The surface this nanobody covers is a patch of helices and loops, where alanines, a valine, a leucine and a tryptophan lie among charged side chains. It belongs to a helix-hairpin-helix protein from the Terrabacteria group.

Target sequence: MVRCGEAAVRILVGMGEKELPRTSRPAESALRAVGVTDLVELAKWTRADLAALHGVGPKAIRILGEALSAAGLAFSGE

Starting nanobody: EVQLLESGGGEVQPGGSLRLSCAASGSTVSLYILSWYRQAPGKQREWVSTIKPSGGTNYAESVKGRFTISRDNAKNTLYLQMSSLRAEDTAVYYCARMGPGDVVDSGELAYWGQGTLVTVKP

Co-folded model of the target and the binder:
Amino acid sequence: MVRCGEAAVRILVGMGEKELPRTSRPAESALRAVGVTDLVELAKWTRADLAALHGVGPKAIRILGEALSAAGLAFSGE
Amino acid sequence: EVQLLESGGGEVQPGGSLRLSCAASGSTVSLYILSWYRQAPGKQREWVSTIKPSGGTNYAESVKGRFTISRDNAKNTLYLQMSSLRAEDTAVYYCARMGPGDVVDSGELAYWGQGTLVTVKP
Repeated sequence: MVRCGEAAVRILVGMGEKELPRTSRPAESALRAVGVTDLVELAKWTRADLAALHGVGPKAIRILGEALSAAGLAFSGE
Repeated sequence: EVQLLESGGGEVQPGGSLRLSCAASGSTVSLYILSWYRQAPGKQREWVSTIKPSGGTNYAESVKGRFTISRDNAKNTLYLQMSSLRAEDTAVYYCARMGPGDVVDSGELAYWGQGTLVTVKP
């Protein structure tokens, strides 16, 4: 979406478009520990590499994938 | 028992280069997520770079284009090639294997090395 109103929409809802969704305390801490703080950084990870990160389970990966898709992104290699 | 031994630190002039090594034993480096962290005096430890089992790498914004993480699976060793060093890079550098256990709130559930000091002279 490349309309002129994109900036106004971001102002109204804040800058949450790149934010990671809530998952779990362990998953959030694991992602932060490896520098994954937003969806852009998350998109640089494959599903398999995320699964190797302790604290990030299948439910967290599903939630993260849905958030990537909603932002027009995908896990690396998808 | 997993052990990580960092080496390669030292004093260097601004603009200089160093390569840090992290020799691992008791754990195969290619199977795990491995990271470098650094801690400057009086500061909190900060993430620097990660290499993943796939071989994919990620870097903190402050080091992108200057530092390169790599591994040598035959030597079971992780590396951090640092170039264009600046005074702000002065810190103790730690390697870590992200491992089983709870990594929430602490690094005691990751396996850590003892650290190697990098000093960039002003």

Numbering runs sequentially along each chain, without an antibody scheme, and residues are the binder's unless marked as the target's. Every structure here is a model, and every verdict on binding is a prediction computed from it, not a measurement.

At the start, Ile33, Thr50 and Lys52 gather around target Trp45, while Trp47 and Met98 rest against target Val34. Tyr37 hydrogen-bonds to the backbone of target Ala33.

## Variant 1: p.Pro100Gly and p.Val103Asp

In CDR3, Pro100 grazes target His54, and Val103 has no lasting contact. With these changes, the modeled complex seems more tightly bound, and both carry forward.

Gly100 brushes target Ala52, Leu53 and His54, and Gly99 gains a backbone-to-backbone hydrogen bond with that histidine. Removing proline may let the loop settle, though neither change is tested alone.

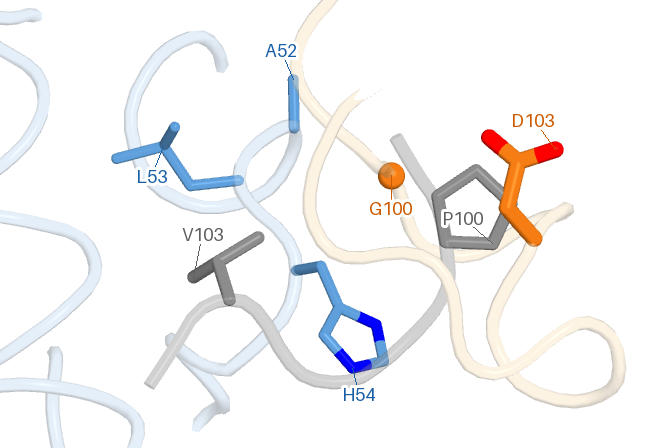
Changes p.Pro100Gly and p.Val103Asp near target Ala52, Leu53 and His54 (blue), with old side chains (gray) overlaid on the new pose and its side chains (orange). Throughout, dashed lines are the polar contacts of just the one model drawn; the text goes by what most predictions agree on, which may be fewer bonds.

## Variant 2: p.Thr50Pro and p.Gly100Ala

Thr50 in CDR2 leans on target Trp45, while Gly100 skims target residues 52 to 54. The predicted interaction suffers badly.

No reliable pose emerges. Proline may distort the backbone supporting CDR2, but the alanine could also contribute.

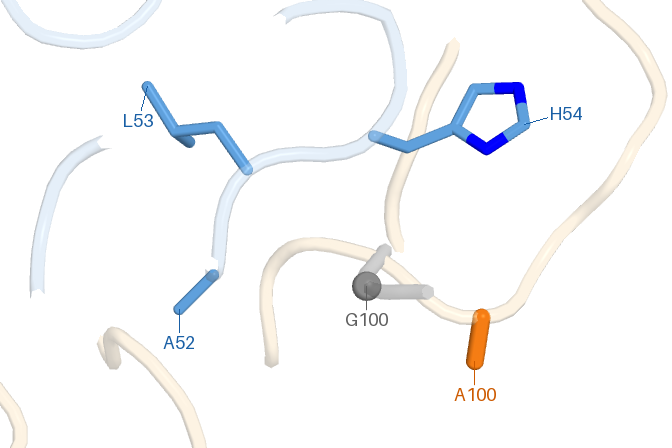
Change p.Gly100Ala, laid onto the earlier pose near target Ala52, Leu53 and His54.

## Variant 3: p.Ile33Met and p.Pro53Asn

Ile33 in CDR1 nestles against target Trp45, Ala52 and Leu53, and Pro53 in CDR2 grazes target Asp49 and Ala52. In predicted binding, this variant falls far short of the best design so far.

Its placement is uncertain. Both replacements are more flexible, which may blur a well-fitted surface.

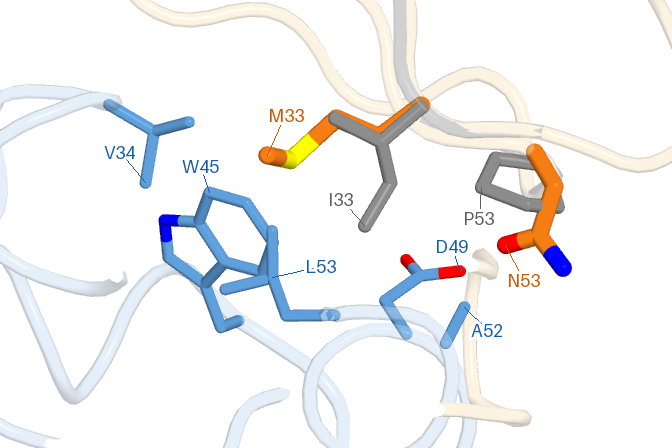
Changes p.Ile33Met and p.Pro53Asn, laid onto the earlier pose near target Trp45, Asp49, Ala52 and Leu53.

## Variant 4: p.Ser54Asp and p.Asn58Ser

In CDR2, Ser54 hydrogen-bonds to target Asp49 through backbone and side chain, while Asn58 lightly touches target Glu41, Lys44 and Trp45. So here's the deal: this variant is predicted to bind far worse.

There is no dependable pose to inspect, but replacing a hydrogen-bond donor with a negative charge beside target Asp49 plausibly causes repulsion.

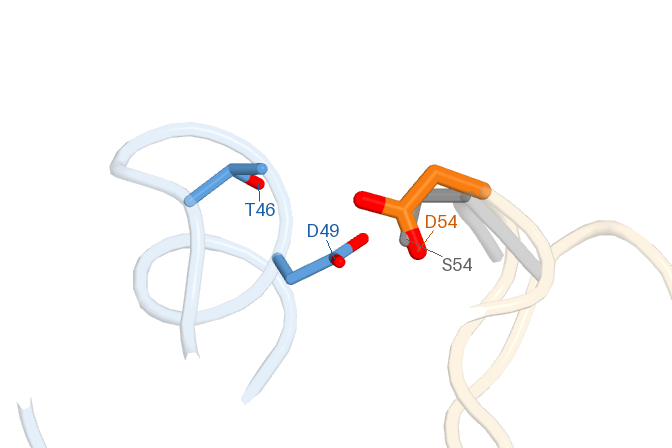
Change p.Ser54Asp, laid onto the earlier pose near target Thr46 and Asp49.

## Variant 5: p.Asn58Leu

Now Asn58, at the fringe of target Glu41, Lys44 and Trp45, changes alone. With leucine, the modeled complex seems far more loosely bound.

The binder finds no convincing position. A greasy side chain may be a poor neighbor for those charges.

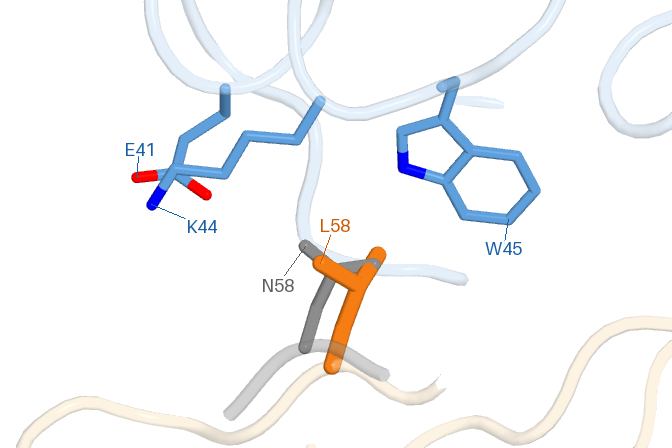
Change p.Asn58Leu beside target Glu41, Lys44 and Trp45.

## Variant 6: p.Thr50Val and p.Lys52Met

Both CDR2 residues contact target Trp45, and Lys52 also lies against target Asp49 and hydrogen-bonds to the backbone of target Lys44. The computed interaction suffers.

Val50 reaches target Val34 as well as the tryptophan. Met52 preserves lysine's packing but cannot donate its hydrogen bond, the likelier cost.

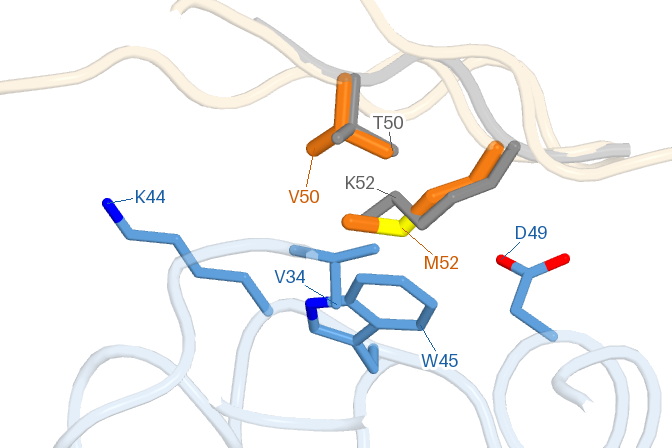
Changes p.Thr50Val and p.Lys52Met with target Val34, Lys44, Trp45 and Asp49.

## Variant 7: p.Leu31Gly

Leu31 in CDR1 makes no consistent contact with the target. This variant's predicted binding far outperforms the best design so far, and the change stays.

Gly31 just reaches target Ala52, and Tyr37 now packs against target Ala33. Shedding leucine's bulk may help the binder seat itself, though these modest contacts hardly explain so large a gain.

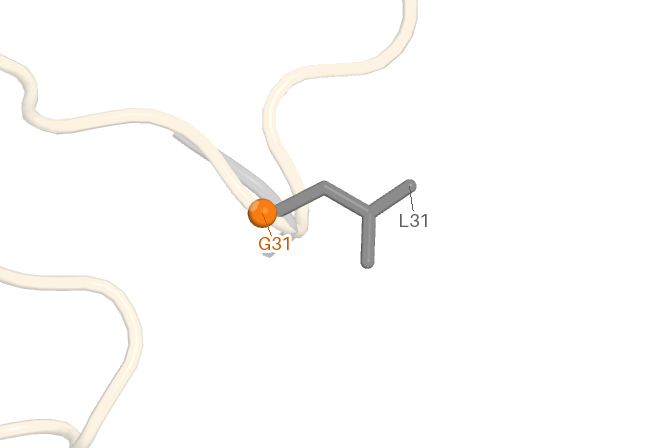
Change p.Leu31Gly, with no target residue near enough to draw.

## Variant 8: p.Lys52Met

Lys52, bonded to the backbone of target Lys44, now changes by itself. The upshot: this variant is expected to bind worse.

Met52 still lies against target Trp45 and Asp49. Pro53 gains packing with target Asp49 and Asn58 a hydrogen bond to target Glu41, but these apparently cannot replace lysine's bond.

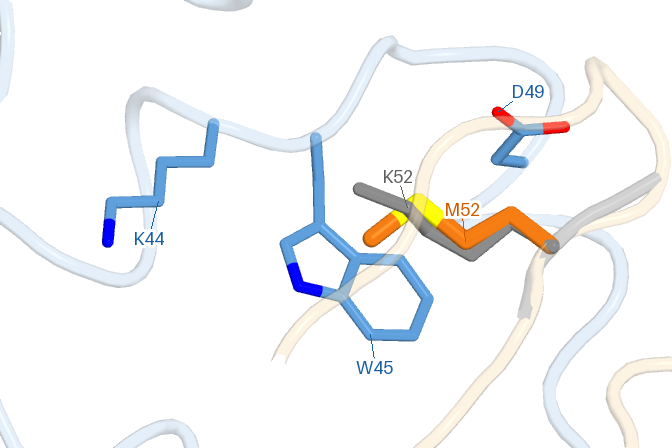
Change p.Lys52Met beside target Lys44, Trp45 and Asp49.

## Variant 9: p.Gly31Thr and p.Thr50Val

Gly31 brushes target Ala52, and Thr50 sits against target Trp45. With both changed, the modeled complex seems about as tightly bound, and neither change is kept.

Thr31 retains the light touch, Val50 adds target Val34, and Asn58 hydrogen-bonds to target Trp45. Unless the effects cancel, position 31 need not be glycine and position 50 can do without its hydroxyl.

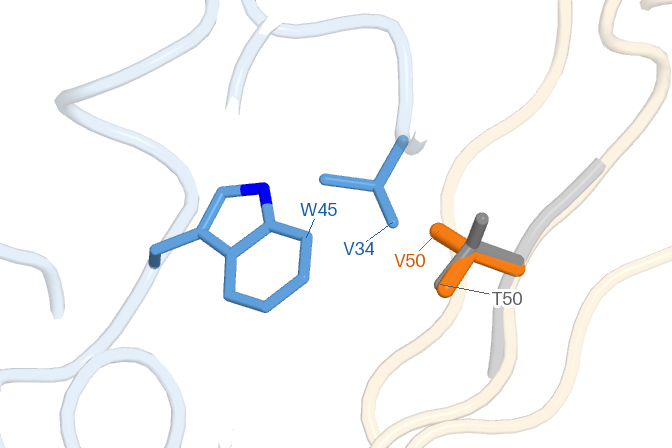
Change p.Thr50Val beside target Val34 and Trp45.

## Variant 10: p.Asn58Tyr

Asn58 makes only glancing contact with target Glu41, Lys44 and Trp45. With tyrosine there, the predicted interaction suffers severely.

As with leucine, no trustworthy pose results, suggesting that this site disfavors larger, more hydrophobic side chains.

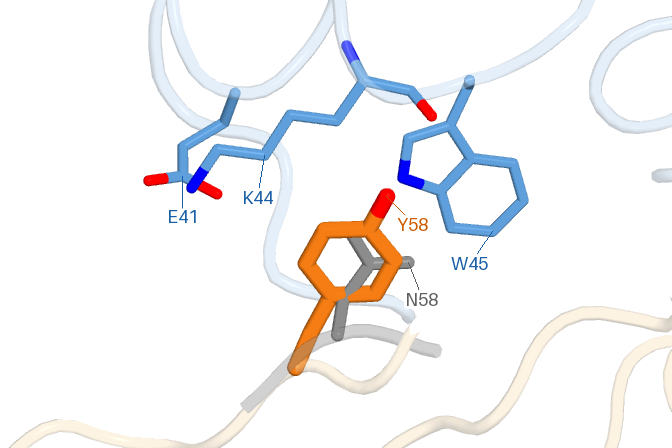
Change p.Asn58Tyr beside target Glu41, Lys44 and Trp45.

## Variant 11: p.Lys52Val and p.Gly107Val

Lys52 engages target Lys44, Trp45 and Asp49, whereas Gly107 in CDR3 has no stable partner. Predicted binding greatly underperforms the best design so far.

The pose is unresolved. Valine lacks lysine's reach and amino group, and at position 107 it might also strain the loop.

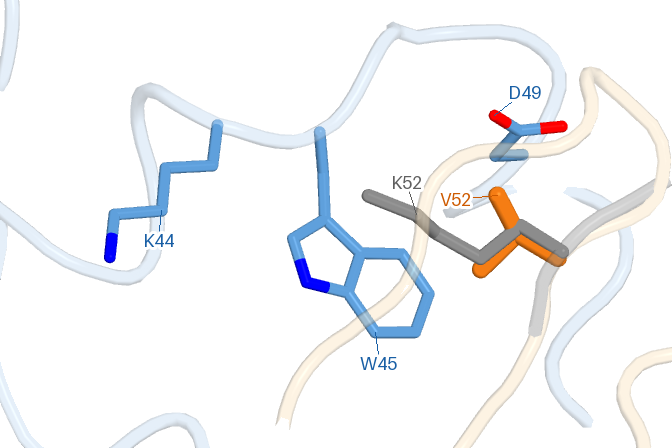
Change p.Lys52Val beside target Lys44, Trp45 and Asp49.

## Variant 12: p.Lys52Phe

An aromatic ring replaces the lysine that runs past target Trp45 to the backbone of target Lys44. Here's the deal: predicted binding is far worse.

Phe52 contacts target Val34, Trp45 and Asp49, but lysine's hydrogen bond is gone, and Ile33 and Thr50 lose their packing against the tryptophan. Despite new contacts from Pro53 and Asn58, the ring seems to crowd out useful neighbors.

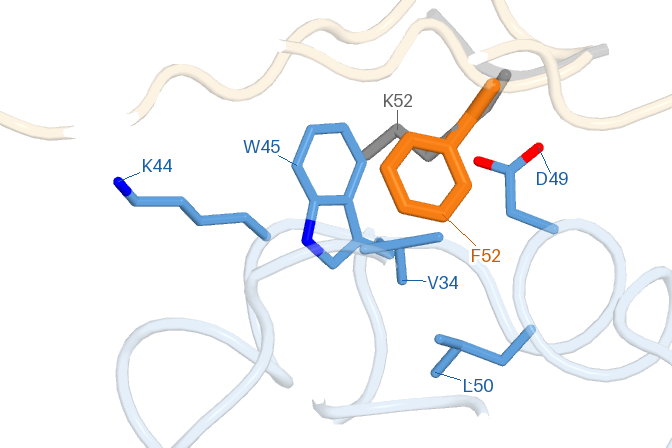
Change p.Lys52Phe among target Val34, Lys44, Trp45, Asp49 and Leu50.

## Variant 13: p.Ile33Phe

Ile33 fits against target Trp45, Ala52 and Leu53. With phenylalanine, the modeled complex seems much more loosely bound.

Phe33 keeps those partners, but Thr50 loses target Trp45 and Ser54 loses its backbone bond to target Asp49. Lys52 trades its hydrogen bond for a salt bridge to that aspartate, and Glu61 nears the like-charged target Glu41. The extra bulk probably shifts CDR2 out of place.

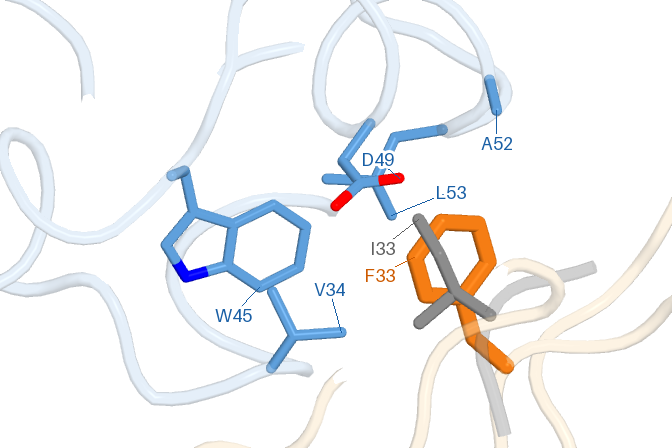
Change p.Ile33Phe among target Val34, Trp45, Asp49, Ala52 and Leu53.

## Variant 14: p.Gly101Ala and p.Glu108Pro

In CDR3, Gly101 skims target Ala52 and Glu108 skims target His54. The predicted interaction benefits, and both changes carry forward.

Ala101 forms a backbone-to-backbone hydrogen bond with target Ala52, while Pro108 has no steady partner. The Asp105 backbone bonds to target His54, and Leu109 meets target Ala33. Both replacements restrict backbone motion, so either or both may hold the loop in a useful shape.

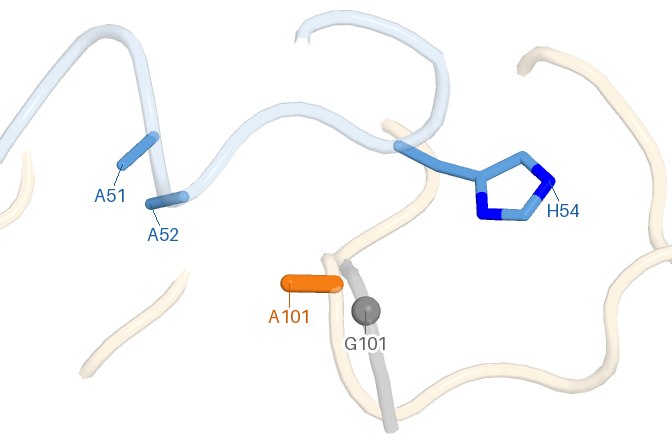
Change p.Gly101Ala beside target Ala51, Ala52 and His54.

## Variant 15: p.Gly100Tyr

Gly100 now lightly touches target Ala52 and His54. The tyrosine variant's computed binding trails the best design so far.

Tyr100 presses on target Ala52, but Asp105 loses its bond and Leu109 lets go of target Ala30 and Ala33. Accommodating the ring probably rearranges CDR3.

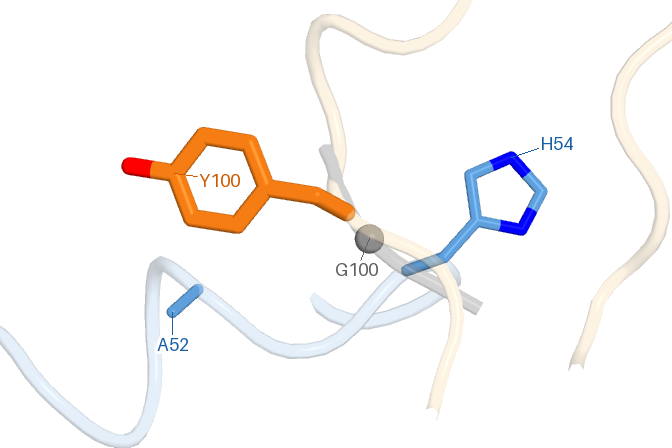
Change p.Gly100Tyr beside target Ala52 and His54.

## Variant 16: p.Met98Phe and p.Ala101Ser

In CDR3, Met98 rests on target Val34, and Ala101 bonds to the backbone of target Ala52. The short version: this variant is predicted to bind worse.

Phe98 spreads across target Ala33, Val34 and Leu53, but Ser101 disengages and the Asp105 and Leu109 contacts vanish. Either change could be unsettling the loop.

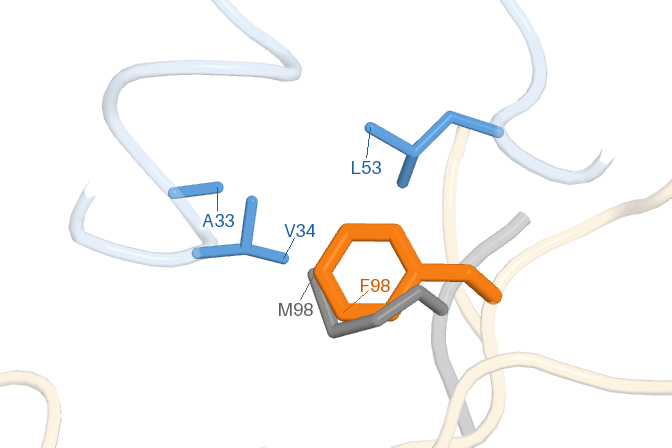
Change p.Met98Phe beside target Ala33, Val34 and Leu53.

## Variant 17: p.Lys52Gly and p.Gly100Ser

Lys52 spans target Lys44, Trp45 and Asp49, while Gly100 grazes target Ala52 and His54. With these changes, the modeled complex seems far more loosely bound.

Gly52 scarcely reaches target Asp49, Ser100 keeps the same faint contacts, and Leu109 loses its packing. Pro53 and Asn58 gain contacts, but losing lysine's whole side chain likely outweighs them.

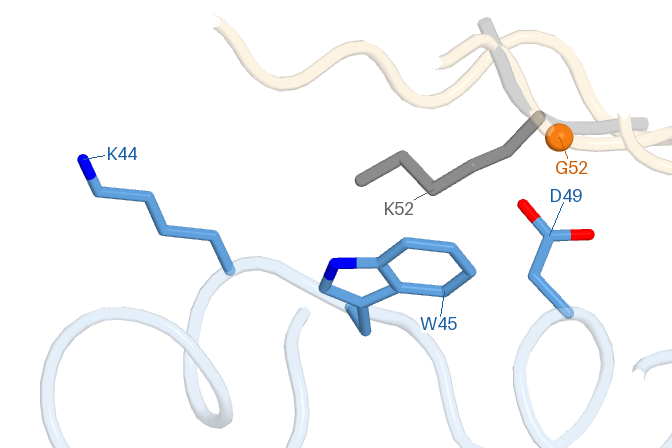
Change p.Lys52Gly beside target Lys44, Trp45 and Asp49.

## What this target wants

The top-ranked design is variant 14, predicted to bind far better than the start. It carries p.Leu31Gly, p.Pro100Gly, p.Gly101Ala, p.Val103Asp and p.Glu108Pro.

Final nanobody: EVQLLESGGGEVQPGGSLRLSCAASGSTVSGYILSWYRQAPGKQREWVSTIKPSGGTNYAESVKGRFTISRDNAKNTLYLQMSSLRAEDTAVYYCARMGGADDVDSGPLAYWGQGTLVTVKP

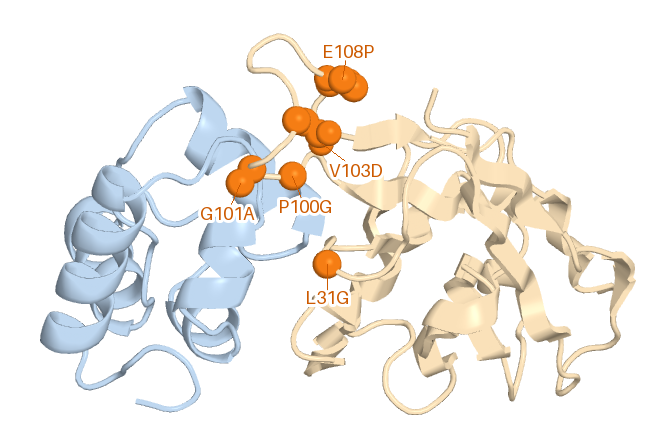
The final complex, with the target pale blue, the binder pale orange and side chains that differ from the start as orange spheres.

Around target Trp45, the predictions favor compact, branched side chains: isoleucine at 33, and threonine or possibly valine at 50. They prefer Lys52, which both packs and donates a hydrogen bond, over every replacement tried. Ser54 pairs with target Asp49, while Tyr37, Trp47, Met98 and Leu109 cover the region around target Ala33 and Val34.

They also favor a small residue at 31, asparagine at 58, and a CDR3 with small side chains at 99 to 101 whose backbone can bond to target Ala52 and His54. They argue against aromatic rings at 33, 52, 58 and 100 and, less certainly because the changes came in pairs, against proline at 50 or an acid at 54. In these models, extra packing at one position is a poor trade when it costs the neighbors their contacts.